Side-chain replacements in a minibinder against a Streptomyces acyl carrier protein

This site on a Streptomyces acyl carrier protein posed a mixed chemical problem: hydrophobic side chains, which favor burial, lay beside carboxylates, which are costly to remove from water. All structures and binding effects described here were computed, not measured.

Target sequence: MDARFTALLRPFLKHTGPDDLTLTPDTDLRALGVDSMQAIELLFAVEDTYGITLPDEELNDTTFATAGSLWRVIAAQLPEEAGERTDDGPVPAPGTGADGRATA

Starting binder, 86 residues: PSPLMRRQAPAQFERMLRIARAQAPRGGEPATVTALKRAIRLEYALGLPPNTPPSELPALRRLLAEASRAESVAELERIVREMYAV

The binder's first helix lay against target Met37, Ile40, Glu41 and Phe44, while its second reached across to target Leu43, Leu59 and Phe64. Each variant was made from the best design so far, called the reference, initially the starting binder. All replacements were in the binder.

1. Gln23→Lys/Glu56→Lys changed a first-helix glutamine resting on target Phe44 and a third-helix glutamate with no lasting target contact. Next to the reference, this variant was predicted to bind better, and it became the new reference. Lys23 kept the phenylalanine contact and added salt bridges to target Glu47 and Asp48. Lysine's hydrocarbon stem and charged tip plausibly suited a ring bordered by acids, although the replacements were not tested separately.

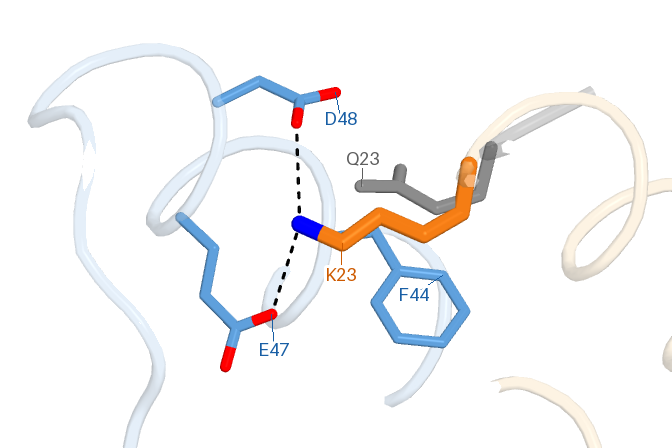
Gln23→Lys, with the old side chain gray, the new one orange, and target Phe44, Glu47 and Asp48 blue. These views use one predicted model apiece and draw its polar contacts as dashes; the text counts only contacts that most of the models share.

2. Lys23→Gln/Leu42→Tyr removed that lysine and changed a second-helix leucine nestled among target Ala39, Ile40, Leu43, Leu59 and Phe64. Upon these replacements, the complex was predicted to form far less readily, and the reference stood. No reliable binding arrangement emerged. Lost salt bridges and a bulky, hydroxyl-bearing ring in a hydrophobic pocket could both have contributed.

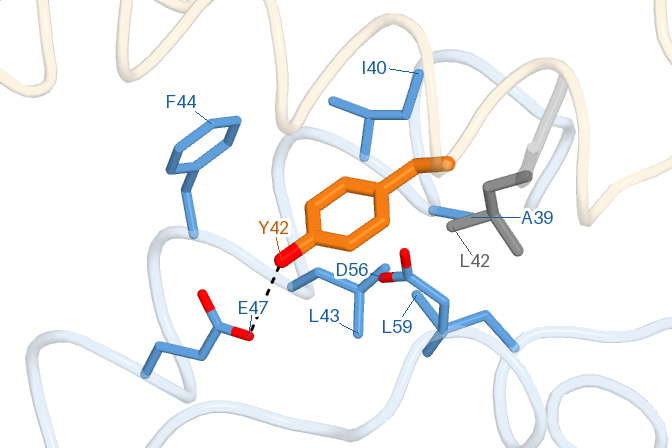
Leu42→Tyr, with target Ala39, Ile40, Leu43, Phe44, Glu47, Asp56 and Leu59.

3. Gln12→Asn shortened a first-helix side chain lying against target Met37. Carrying it, the binder formed a modelled interaction that roughly matched that of the reference, which was retained. Asn12 still reached the methionine, suggesting that the amide's exact length mattered little.

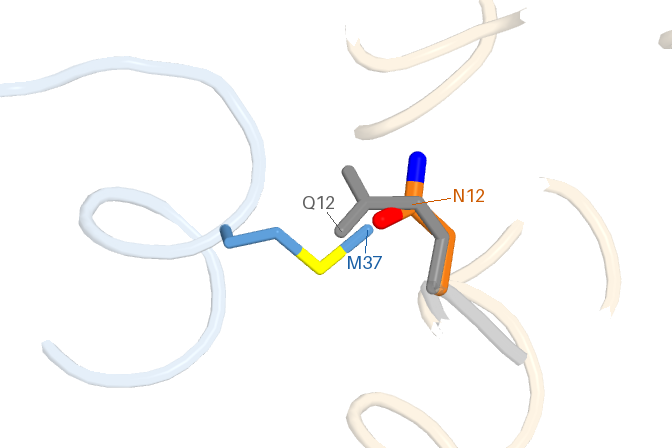
Gln12→Asn beside target Met37.

4. Gln12→Leu/Arg15→Met/Leu42→Phe altered the pocket leucine and two neighbors of target Met37. In the reference, Arg15 also hydrogen-bonded to target Gln38 and paired with target Glu41. One would have expected this variant to bind far more weakly, and it was dropped. Leu12 and Met15 still touched target Met37, Met15 also met target Ile40, and Phe42 kept the leucine's partners. However, the arginine's polar bonds vanished, and binder Met16, Lys23 and Ala39 lost their respective links to target Met37, Asp48 and Ile40, perhaps because the larger ring shifted the fit.

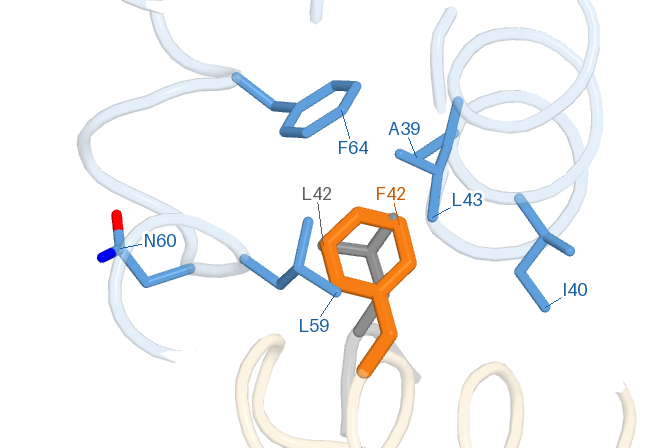
Leu42→Phe among target Ala39, Ile40, Leu43, Leu59, Asn60 and Phe64.

5. Glu43→Asp shortened a second-helix acid that hydrogen-bonded to target Ser36. The replacement appeared beneficial to predicted binding and was carried forward. Asp43 made the same hydrogen bond, so the contacts did not explain the gain, though a shorter side chain may have had less freedom to lose on binding.

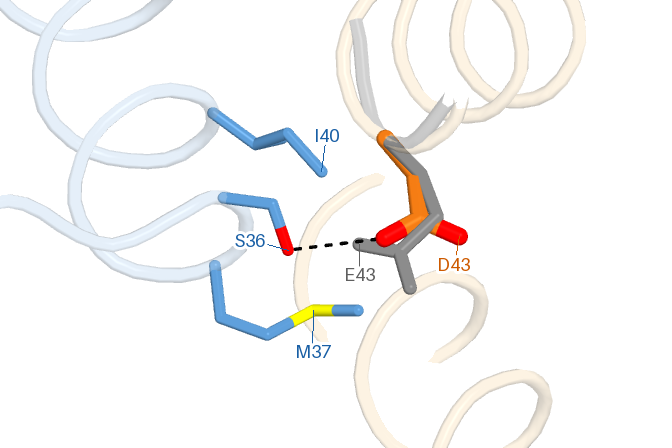
Glu43→Asp with target Ser36, Met37 and Ile40.

6. Ile19→Val/Leu42→Tyr trimmed a first-helix isoleucine spanning target Ile40, Glu41 and Phe44, and enlarged the pocket residue. The computed effect was strongly unfavorable for binding, and neither replacement was kept. Val19 no longer reached target Ile40. Tyr42 hydrogen-bonded to target Glu47 but lacked the contacts with target Ala39 and Phe64, while binder Arg38 and Arg41 came away from target Leu59. The new bond apparently could not compensate for poorer packing.

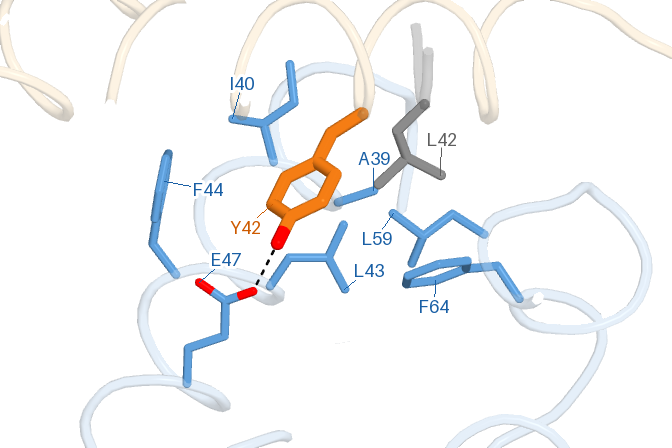
Leu42→Tyr with target Ala39, Ile40, Leu43, Phe44, Glu47, Leu59 and Phe64.

7. Asp43→Glu/Gly47→His/Pro49→Leu restored the longer acid at target Ser36, changed a glycine that grazed the same serine, and replaced a loop proline lacking any stable target contact. This variant was predicted to bind better than the reference and took its place. Glu43 kept the hydrogen bond, His47 only brushed the serine, and Leu49 made no lasting contact. Binder Leu46 lost a backbone hydrogen bond to target Arg30. These contacts left the improvement unexplained, and no single replacement could be credited.

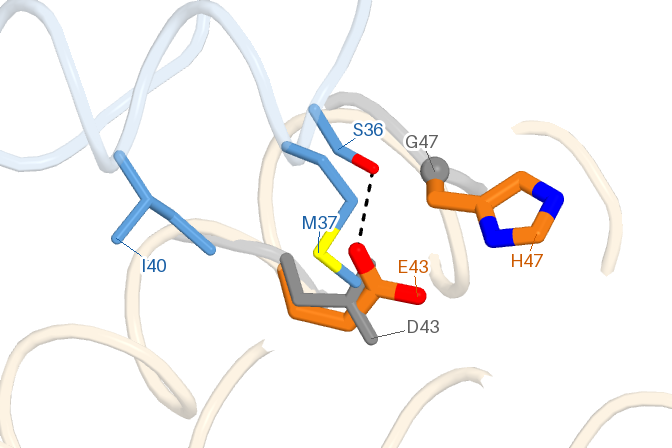
Asp43→Glu and Gly47→His with target Ser36, Met37 and Ile40.

8. Gln12→Trp/Arg15→Asp changed two first-helix residues that both leaned on target Met37. Upon these replacements, the modelled complex formed less readily, so the reference remained. Both new side chains still touched the methionine. An added carboxylate near an acidic surface may have been the cost, although tryptophan's bulk could not be excluded.

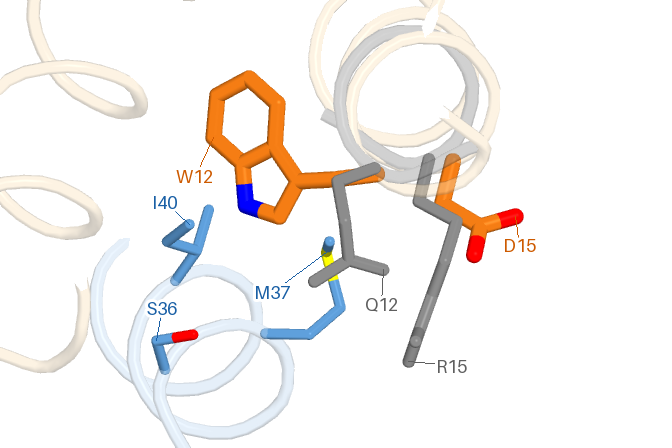
Gln12→Trp and Arg15→Asp with target Ser36, Met37 and Ile40.

9. Ile19→Phe/Leu42→Ala/Glu43→Phe replaced the isoleucine over target Ile40, Glu41 and Phe44, the pocket leucine, and the partner of target Ser36. Carrying these, the binder had a far weaker predicted interaction than the reference and was set aside. Ala42 scarcely reached the pocket walls, Phe19 retained only target Phe44, and Phe43 traded the hydrogen bond for contact with target Met37 and Ile40. Binder Arg15 and Met16 lost their packing there. Bulk added nearby seemed no substitute for a filled pocket.

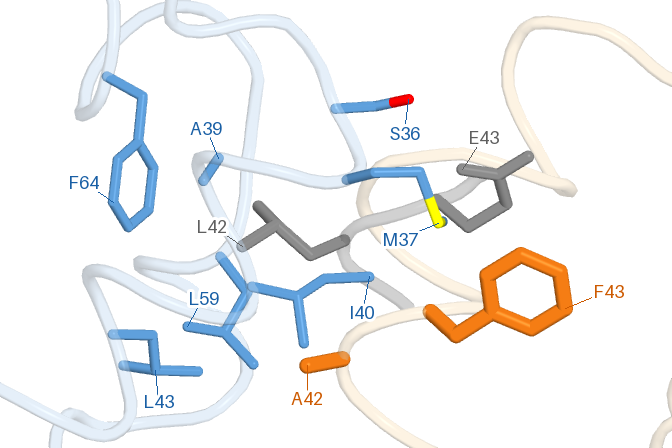
Leu42→Ala and Glu43→Phe with target Ser36, Met37, Ala39, Ile40, Leu43, Leu59 and Phe64.

10. Lys23→Glu/Ala39→Ser reversed the charge paired with target Glu47 and Asp48, and added a hydroxyl to a second-helix alanine touching target Ile40. One would have expected weaker binding than with the reference, which stayed. Glu23 still lay on target Phe44 but now faced like charges, while Ser39 kept the alanine's contact. Repulsion was the likely cause, possibly compounded by a polar group against a hydrophobic surface.

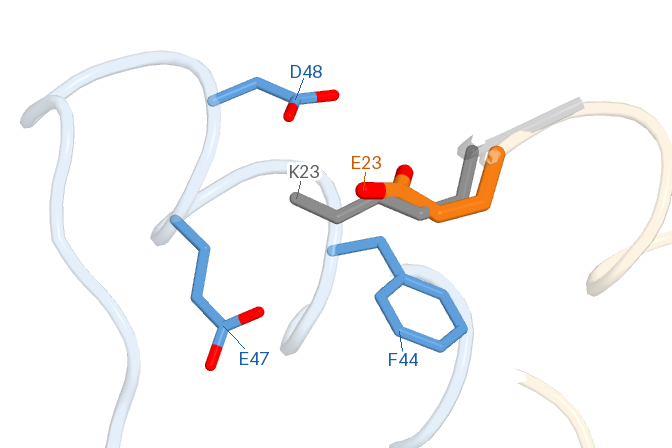
Lys23→Glu with target Phe44, Glu47 and Asp48.

11. Arg15→Phe/Met16→Ile/Glu43→Gly changed the arginine on target Met37, a methionine covering target Met37 and Ile40, and the acid bonded to target Ser36. The combination appeared highly detrimental to computed binding and was discarded. Phe15 and Ile16 preserved the earlier packing, with Phe15 also touching target Glu41, but Gly43 lost the hydrogen bond. That loss may have mattered, as may glycine's tendency to loosen helices or the altered first-helix shapes.

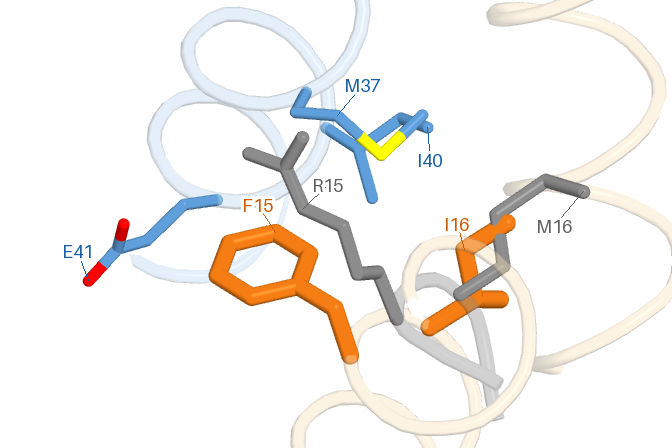
Met16→Ile and Arg15→Phe with target Met37, Ile40 and Glu41.

12. Arg41→Lys/Glu43→Lys exchanged a second-helix arginine lying along target Asp56 and Leu59, and reversed the charge beside target Ser36. The predicted effect on binding was about neutral, leaving the reference unchanged. Lys41 retained only target Leu59. Lys43 hydrogen-bonded to the serine and rested against it and target Met37, suggesting that negative charge was not essential here.

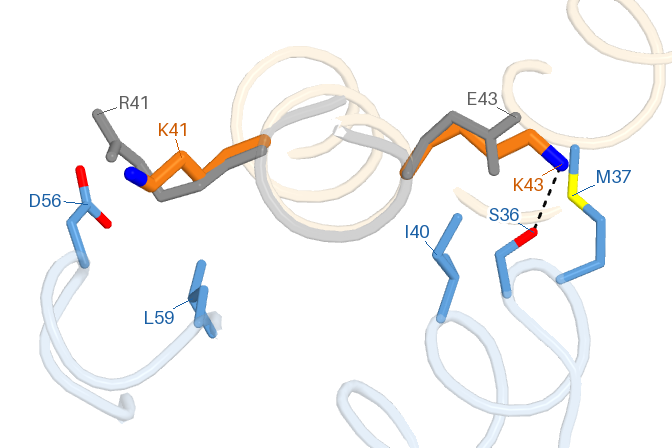
Glu43→Lys and Arg41→Lys with target Ser36, Met37, Ile40, Asp56 and Leu59.

13. Leu42→Glu alone put an acid in place of the leucine enclosed by target Ala39, Ile40, Leu43, Leu59 and Phe64. Next to the reference, this variant was predicted to bind far worse, and it was not kept. It could not be placed on the target with confidence. Burying a carboxylate without a compensating partner was probably too costly.

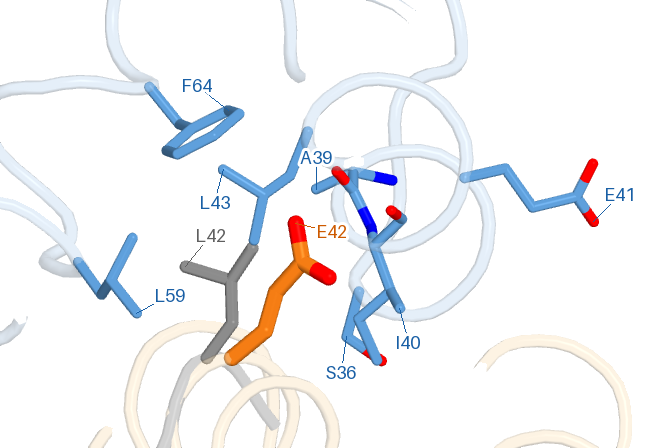
Leu42→Glu, overlaid on the reference pose, with target Ser36, Ala39, Ile40, Glu41, Leu43, Leu59 and Phe64.

14. Leu42→Phe alone kept the same pocket residue hydrophobic but made it aromatic. Upon this replacement, the complex was predicted to form far less readily, so leucine stayed. Phe42 touched the same target residues, yet binder Arg41, Ala45 and Leu46 lost contact with target Leu59, Asn60 and Phe64, respectively. The ring probably propped the surrounding helix away from the surface.

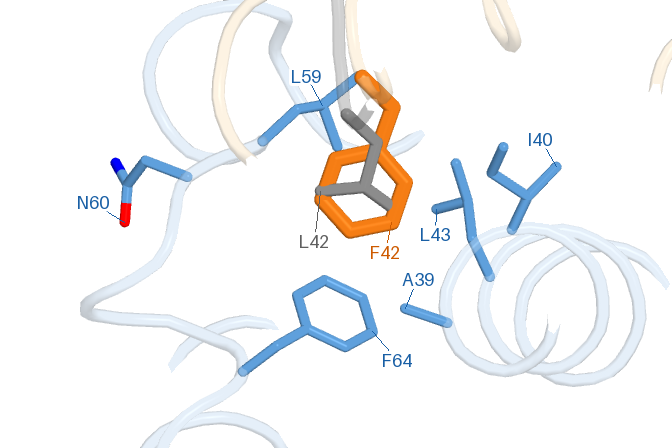
Leu42→Phe with target Ala39, Ile40, Leu43, Leu59, Asn60 and Phe64.

15. Ala35→Leu/Arg41→Met/His47→Asn changed an alanine skimming target Phe44, the arginine along target Asp56 and Leu59, and the histidine grazing target Ser36. Carrying these, the binder roughly matched the reference in modelled binding and did not displace it. Leu35 settled against the phenylalanine, Met41 kept the arginine's contacts, and Asn47 remained peripheral. Any gain may have been offset as binder Lys23 lost its salt bridge to target Glu47 and binder Leu46 left target Phe64.

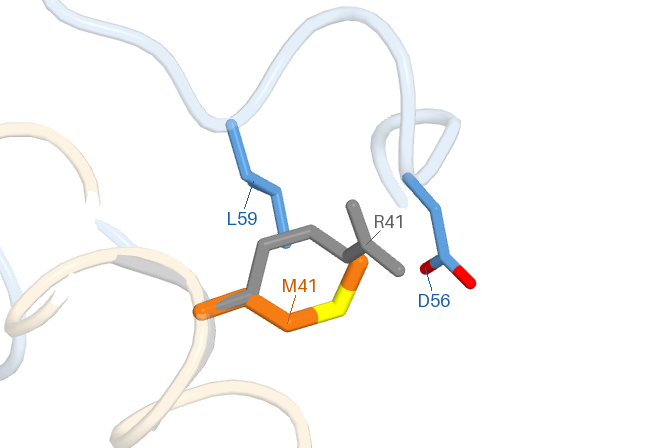
Arg41→Met with target Asp56 and Leu59.

16. Ile19→Phe/Arg38→Met enlarged the isoleucine over target Ile40, Glu41 and Phe44 and replaced a second-helix arginine. That arginine formed salt bridges with target Glu47 and Asp56, hydrogen-bonded to the backbone of target Leu54, and touched target Leu59. One would have expected far weaker binding, and the reference stood. No dependable arrangement was found. Methionine could not reproduce the polar bonds, a likely cost, but the phenylalanine may also have fitted poorly.

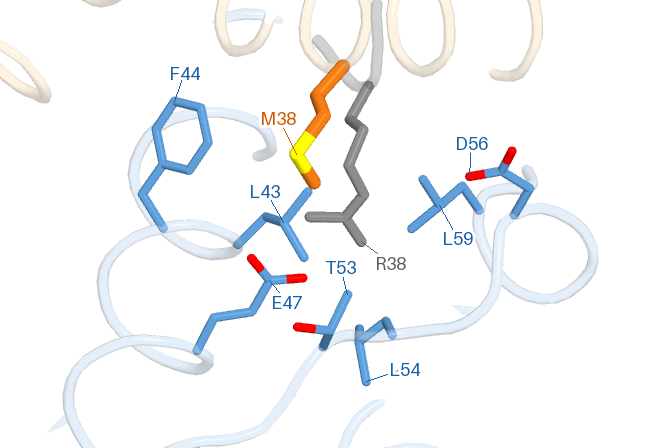
Arg38→Met with target Leu43, Phe44, Glu47, Thr53, Leu54, Asp56 and Leu59.

The best design was variant 7, predicted to bind far better than the start, with a confidently modelled interface. It carried Gln23→Lys/Gly47→His/Pro49→Leu/Glu56→Lys, position 43 having returned to glutamate.

Final sequence: PSPLMRRQAPAQFERMLRIARAKAPRGGEPATVTALKRAIRLEYALHLLPNTPPSKLPALRRLLAEASRAESVAELERIVREMYAV

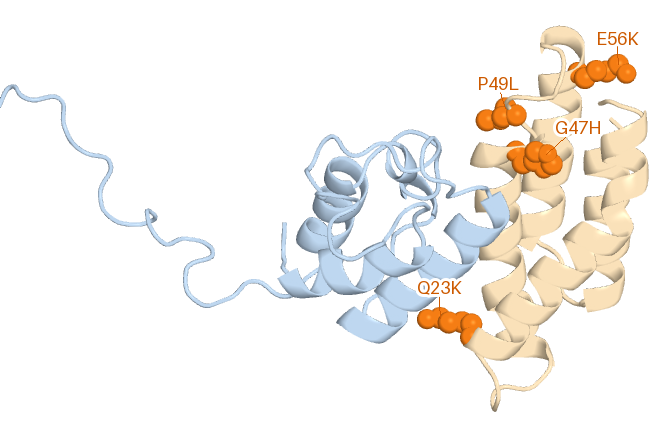
The final complex, with the target pale blue, the binder pale orange, and side chains differing from the start as orange spheres.

Overall, the predictions favored a closely fitted aliphatic center bordered by positive charges. Binder position 42 called for leucine in the pocket around target Leu43, Leu59 and Phe64: phenylalanine and glutamate each fared far worse alone, as did combinations containing tyrosine or alanine. On evidence from combined replacements only, the predictions also favored binder Met16 and Ile19 over target Ile40, Lys23 beside target Glu47 and Asp48, and Arg38 between target Glu47 and Asp56. Binder position 43 accommodated several side chains able to hydrogen-bond to target Ser36, with aspartate ahead of glutamate in the only direct comparison, while positions 12 and 41 tolerated modest changes. The features to avoid were an overfilled, underfilled or charged pocket and, more tentatively, acids at binder positions 15 and 23.